# A nanobody against stage V sporulation protein S

The target is stage V sporulation protein S from Streptomyces. The site combines a stretch of β-strand with a neighbouring helix and loops.

Target sequence: MGTDNGNEKVFRVGTNTPTKELGSAIAHAIYDGKDVVIRAVGHGAIGQAGKGIAVAEGHAAKQAVRLKTNFGFFTTTMPDKKEVSGLLMRVGRD

Starting nanobody: QVQLVESGGGSVQAGGSLRLSCAASGSTFLIYIIGWFRQAPGKEREGVAALDTDDGSTYYADSVKGRFTVSLDNAKNTVYLQMNSLKPEDTALYYCAAQTNFSFRVLPPEKYDYWGQGTQVTVSA

All structures here are computed, and effects on binding are estimated from them, not measured. Numbering is sequential along each chain, without an antibody scheme. Each mutant is compared with the parent sequence, meaning the best design so far.

## The three binding loops

The first mutant has histidine in place of Leu30 in CDR1 and tyrosine in place of Asp54 in CDR2. Leu30 rests against target Phe11, while Asp54 grazes target Arg12. Relative to the parent sequence, the pair is predicted to strongly disfavor complex formation. The nanobody cannot be placed reliably, perhaps because polar histidine is a poorer partner for a phenyl ring.

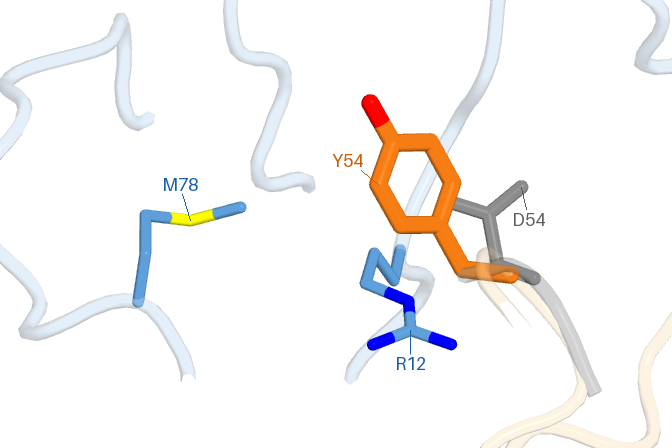
Tyrosine (new, orange) in place of Asp54 (old, gray), overlaid on the parent pose near target Arg12 and Met78 (blue). Throughout, dashed lines are the polar contacts of just the one model drawn; a bond that most other predictions lack is treated as absent in the text.

Next come tyrosine in place of Asp55, which has no stable contact, and isoleucine in place of CDR3 Thr100, whose backbone hydrogen-bonds to target Lys9. For this binder, the combination greatly hinders predicted binding. No dependable complex emerges. Isoleucine retains the backbone groups, so that bond alone does not explain the result.

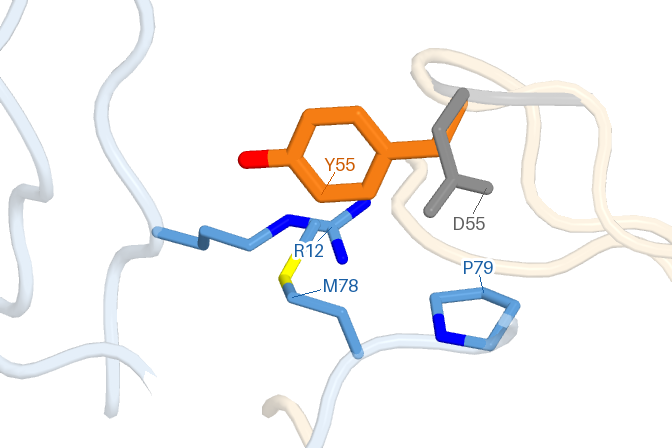
Tyrosine in place of Asp55, overlaid on the parent pose near target Arg12, Met78 and Pro79.

CDR1 Phe29 lies against target Pro18, Glu21 and Leu22, at the start of the helix. With leucine in place of both Phe29 and Asp55, the mutant is expected to bind much worse. Its position is uncertain; leucine may cover the helix less fully than a ring does.

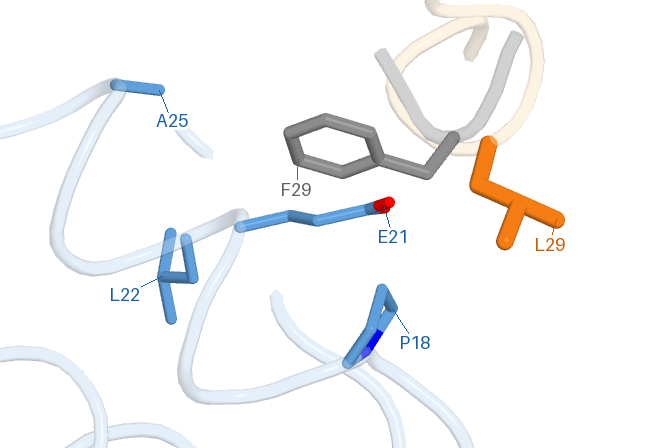
Leucine in place of Phe29, overlaid on the parent pose near target Pro18, Glu21 and Leu22.

## CDR3 and the target strand

Binder Phe102 shares a backbone hydrogen bond with target Val10 and leans on Val10 and Arg12. Glutamate in place of Phe102 is predicted to disfavor complex formation. The binding geometry becomes unclear, suggesting that a negative charge near the arginine cannot make up for lost ring packing.

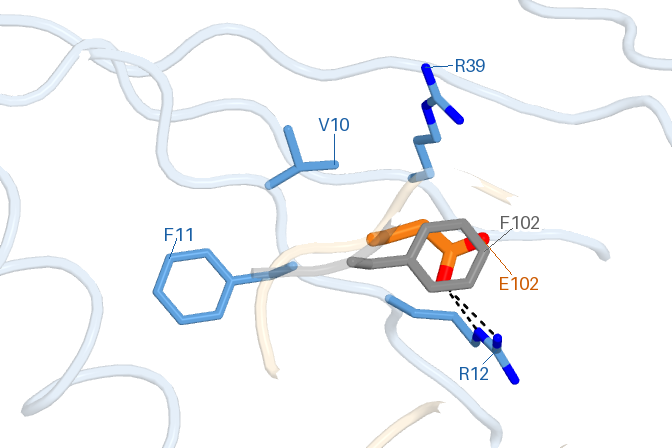
Glutamate in place of Phe102, with target Val10, Arg12 and Arg39.

Now take tyrosine in place of Phe102, with serine in place of Glu110, which has no lasting contact. The pair helps modelled binding, and both substitutions enter the parent sequence. Tyr102 keeps the old contacts and also reaches target Arg39. Ser110 hydrogen-bonds to target Asp4, binder Lys111 forms a salt bridge with that aspartate, and binder Asn101 and Asp113 engage target Thr3 and Gly2, respectively. Removing the glutamate may relieve repulsion of Asp4, but neither substitution can be credited alone.

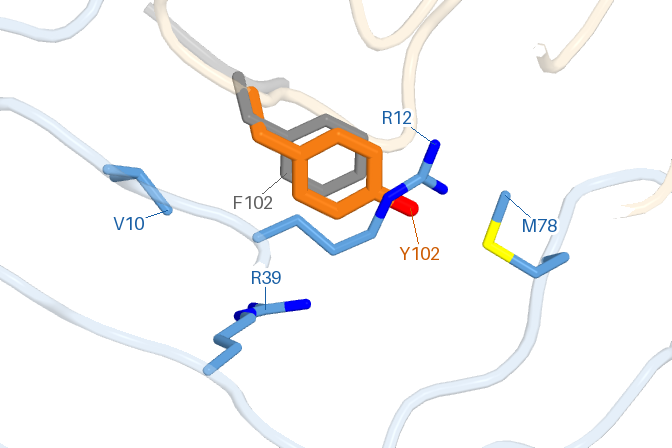
Tyrosine in place of Phe102, with target Val10, Arg12 and Arg39.

## The helix and the surroundings of target Arg12

This mutant has aspartate in place of Phe29, on the target helix, and leucine in place of Phe104, which now touches target Met78. It is predicted to bind far worse than the parent sequence. No clear arrangement is found, plausibly because burying a charge against proline and leucine is costly.

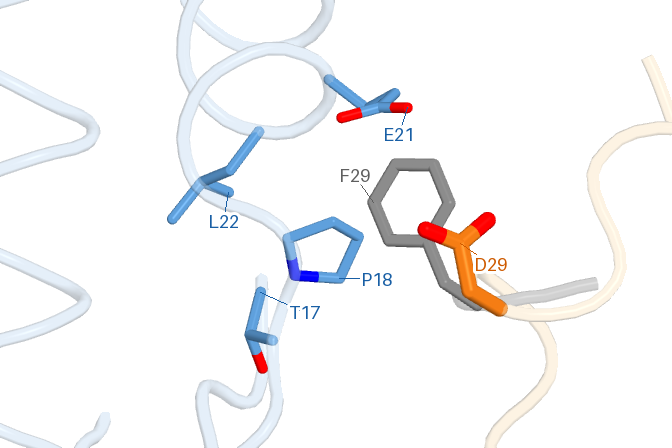
Aspartate in place of Phe29, overlaid on the parent pose near target Pro18, Glu21 and Leu22.

In the current parent, Asp52 and Asp55 form salt bridges with target Arg12 and Lys82, respectively. Serine in place of Asp52 with glutamine in place of Asp55 seems, in the prediction, to disfavor complex formation. The nanobody shifts: Ser52 has no stable partner, Gln55 meets target Pro79, and binder Asp54 takes over the bridge to Arg12. Binder Tyr32 and Asn101 lose hydrogen bonding, so the replacement bridge may come at the expense of fit elsewhere.

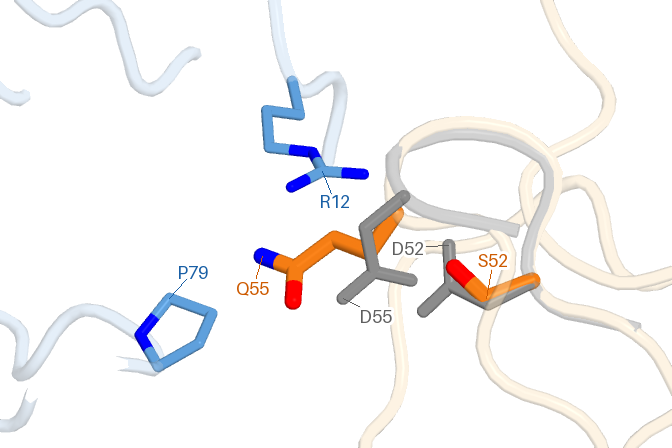
Serine in place of Asp52 and glutamine in place of Asp55 near target Arg12 and Pro79, with the parent overlaid on the new pose.

Consider lysine in place of Leu30, beside target Phe11, and threonine in place of Asp54, at the fringe of target Arg12. Together they severely hinder predicted binding. The complex is poorly defined; a charged lysine probably suits the phenyl ring less well than leucine.

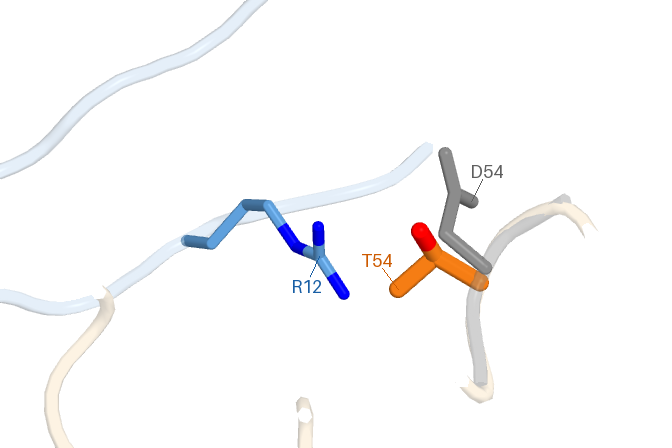
Threonine in place of Asp54, overlaid on the parent pose near target Arg12.

## The aromatic contacts and the target's N-terminus

Binder Tyr102 lies on target Val10, Arg12 and Arg39, and binder Asp113 on target Gly2 and Thr3. With leucine in place of Tyr102 and tyrosine in place of Asp113, the mutant is expected to bind much worse. Its placement is unreliable, which could reflect loss of the ring, crowding at the target's N-terminus, or both.

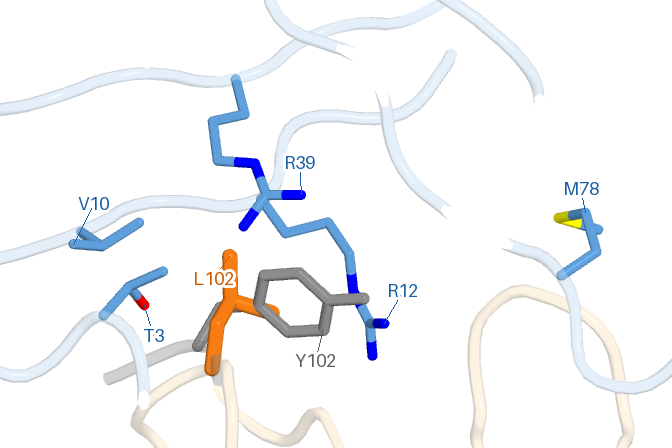
Leucine in place of Tyr102, with target Val10, Arg12 and Arg39.

Another mutant has tyrosine in place of the helix-facing Phe29 and threonine in place of Ser57, which brushes target Lys82. These are predicted to strongly disfavor complex formation. No trustworthy geometry results. The helix patch may not accommodate even an added hydroxyl, although the threonine could also be responsible.

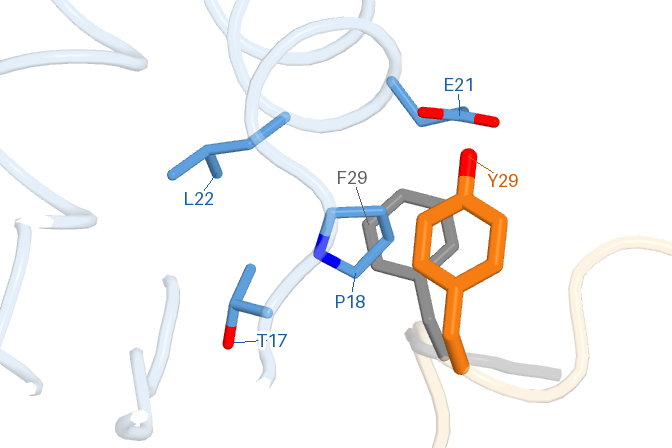
Tyrosine in place of Phe29, overlaid on the parent pose near target Pro18, Glu21 and Leu22.

Back at the strand and N-terminal contacts, valine in place of Tyr102 with leucine in place of Asp113 greatly hinders modelled binding. The nanobody's position is unresolved. Valine is probably too short to span the surface that the ring covers.

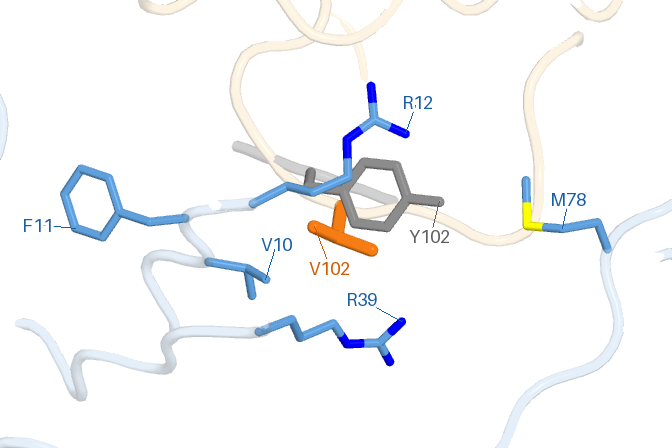
Valine in place of Tyr102, overlaid on the parent pose near target Val10, Arg12 and Arg39.

Binder Asn101 hydrogen-bonds to target Thr3 and Asn5 and to the backbone of Glu8 and Val10. With glutamine in place of Asn101 and phenylalanine in place of Tyr102, the mutant is predicted to bind far worse. Its contacts cannot be assigned. Since phenylalanine fits in the starting design, suspicion falls on glutamine, whose extra methylene may misalign the amide.

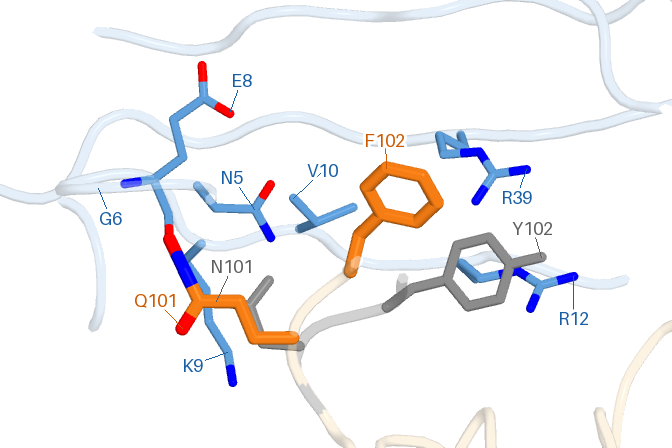
Glutamine in place of Asn101 and phenylalanine in place of Tyr102, with target Asn5, Glu8 and Val10.

Tryptophan in place of Tyr102 comes with histidine in place of Tyr112, which skims target Gly2 and Thr3. Predicted complex formation is about unchanged, and the parent sequence is retained. Trp102 keeps the strand contacts and touches target Met78 instead of Arg39. His112 has no stable partner, and some bonds to target Asp4 disappear. Position 102 appears to tolerate a larger ring.

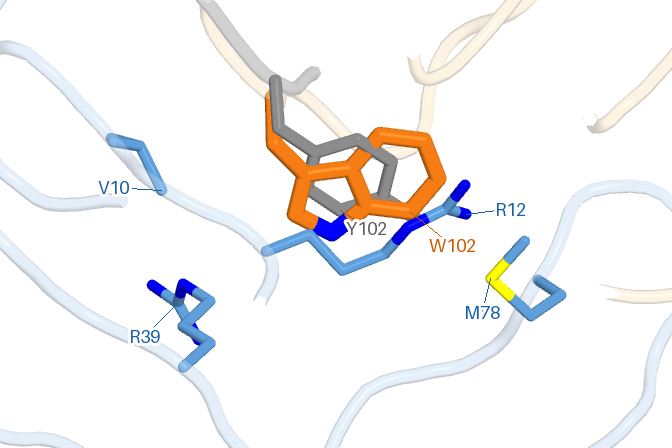
Tryptophan in place of Tyr102, with target Val10, Arg12, Arg39 and Met78.

Binder Tyr32 sits against target Phe11 and Arg12, hydrogen-bonding to the latter, while binder Tyr59 touches target Pro79. Tryptophan in place of Tyr32 with phenylalanine in place of Tyr59 sharply hinders computed binding. No convincing complex forms, possibly because tryptophan is too bulky this close to the strand.

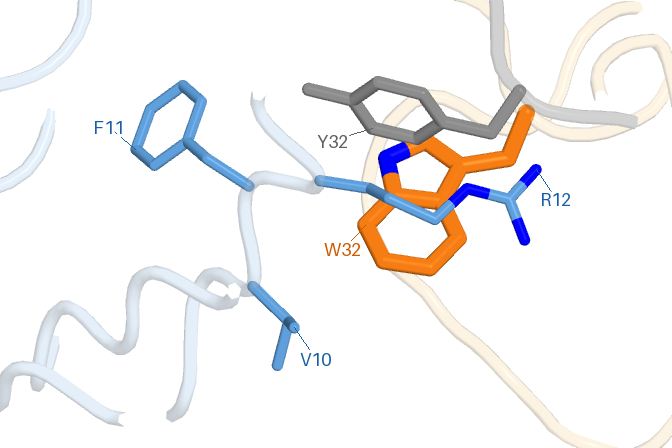
Tryptophan in place of Tyr32, with target Val10, Phe11 and Arg12.

## CDR3 near target Arg39 and Met78

With aspartate in place of Phe104, the neighbour of target Met78, the mutant is predicted to bind better, and it becomes the parent sequence. Asp104 forms a salt bridge with target Arg39, while binder Tyr59 leaves target Pro79. This substitution stands alone, and the charge pair apparently outweighs the lost packing.

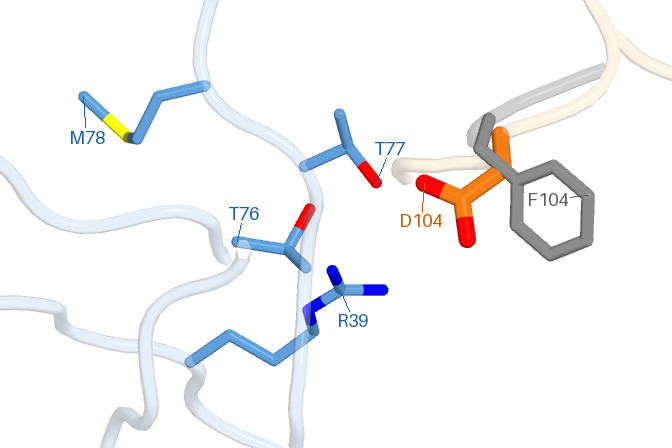
Aspartate in place of Phe104, with target Arg39, Thr76 and Met78.

Next, glutamate in place of the strand-bonded Asn101 accompanies tyrosine in place of Asp104, the partner of target Arg39. The pair is predicted to strongly disfavor complex formation. The model settles on no reliable orientation. Tyrosine cannot keep the salt bridge, and glutamate's side chain cannot donate hydrogen bonds to backbone carbonyls, so both may contribute.

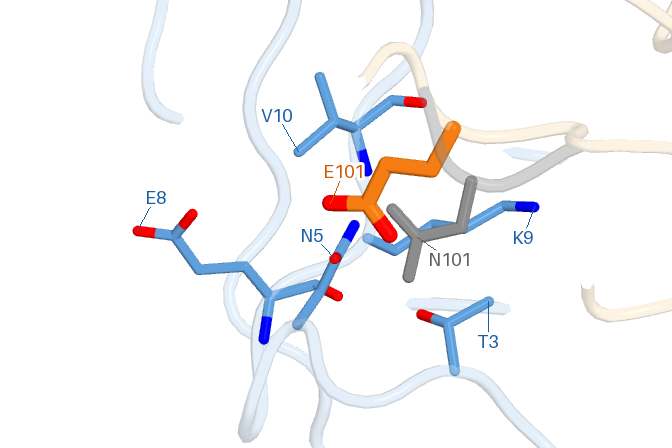
Glutamate in place of Asn101, overlaid on the parent pose near target Asn5, Glu8 and Val10.

## The loop flanks and CDR2

Ile33 and Ile34 in CDR1 make no persistent contact with the target. Valine in place of Ile33 with methionine in place of Ile34 helps predicted binding, and both are carried forward. Neither new residue engages the target, so contacts do not explain the gain; altered support of the loops is one possibility.

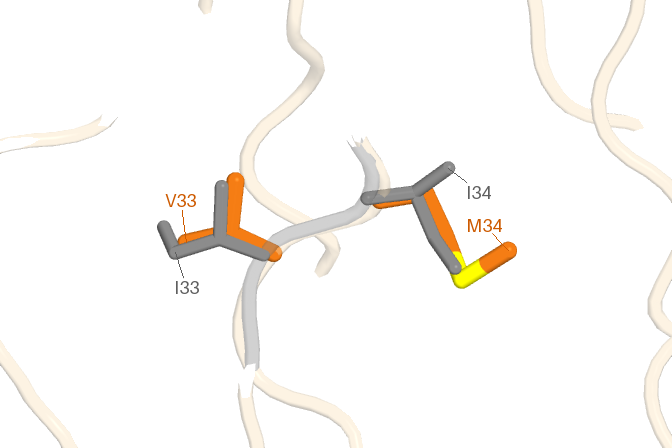
Valine in place of Ile33 and methionine in place of Ile34, with no target residue near enough to draw.

Binder Ser103 lightly touches target Asn5, as binder Tyr112 does target Gly2 and Thr3. With histidine in place of Ser103 and leucine in place of Tyr112, the mutant is expected to bind much worse. Neither new residue holds a contact, binder Asn101 loses its bonds to target Thr3 and Asn5, and binder Tyr32 loses its backbone bond to target Arg12. Peripheral residues may therefore help position the central ones.

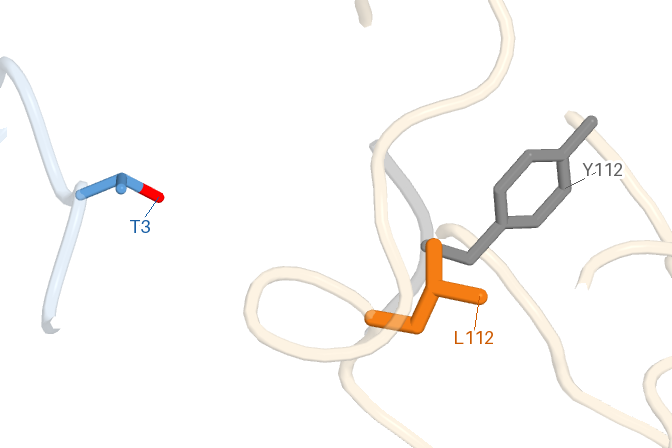
Leucine in place of Tyr112, with target Thr3.

Glutamine in place of Asp52, the salt-bridge partner of target Arg12, is predicted to strongly disfavor complex formation. The nanobody has no well-defined placement. As with serine here, the likely cost is the missing negative charge.

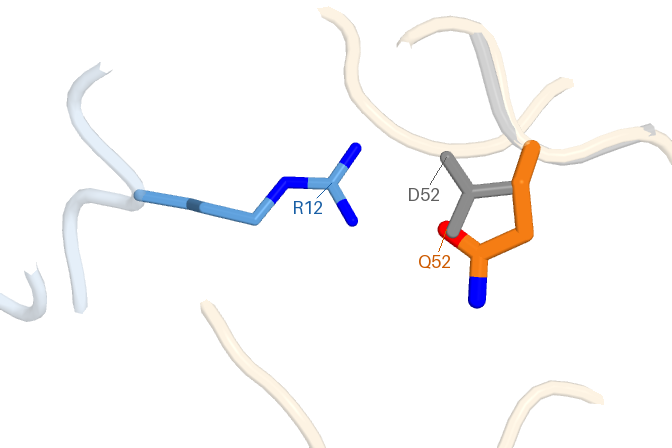
Glutamine in place of Asp52, overlaid on the parent pose near target Arg12.

## The interface as a whole

The best design carries Val33, Met34, Tyr102, Asp104 and Ser110. Its interface is modelled with confidence, and it is predicted to bind far better than the starting nanobody.

Final sequence: QVQLVESGGGSVQAGGSLRLSCAASGSTFLIYVMGWFRQAPGKEREGVAALDTDDGSTYYADSVKGRFTVSLDNAKNTVYLQMNSLKPEDTALYYCAAQTNYSDRVLPPSKYDYWGQGTQVTVSA

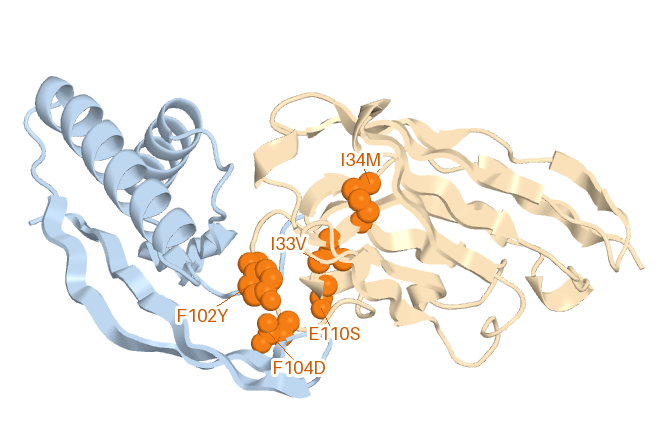
The final complex, with the target pale blue, the binder pale orange and the substituted side chains as orange spheres.

The predictions favor a binder anchored along the target strand from Glu8 to Arg12. On the binder, this means a short amide at Asn101, an aromatic ring at 102, and Leu30 and Tyr32 against target Phe11, with Phe29 covering the nearby helix. Acidic residues at binder positions 52 and 104 pair with target Arg12 and Arg39, while a small polar Ser110 and a positive Lys111 hold target Asp4.

The predictions argue against neutralizing binder Asp52, lengthening Asn101, removing the ring at 102, replacing Phe29, making position 30 polar or enlarging Tyr32. The evidence is firmest at 52, 102 and 104, where single substitutions isolate the effect; the other preferences are inferred from paired changes.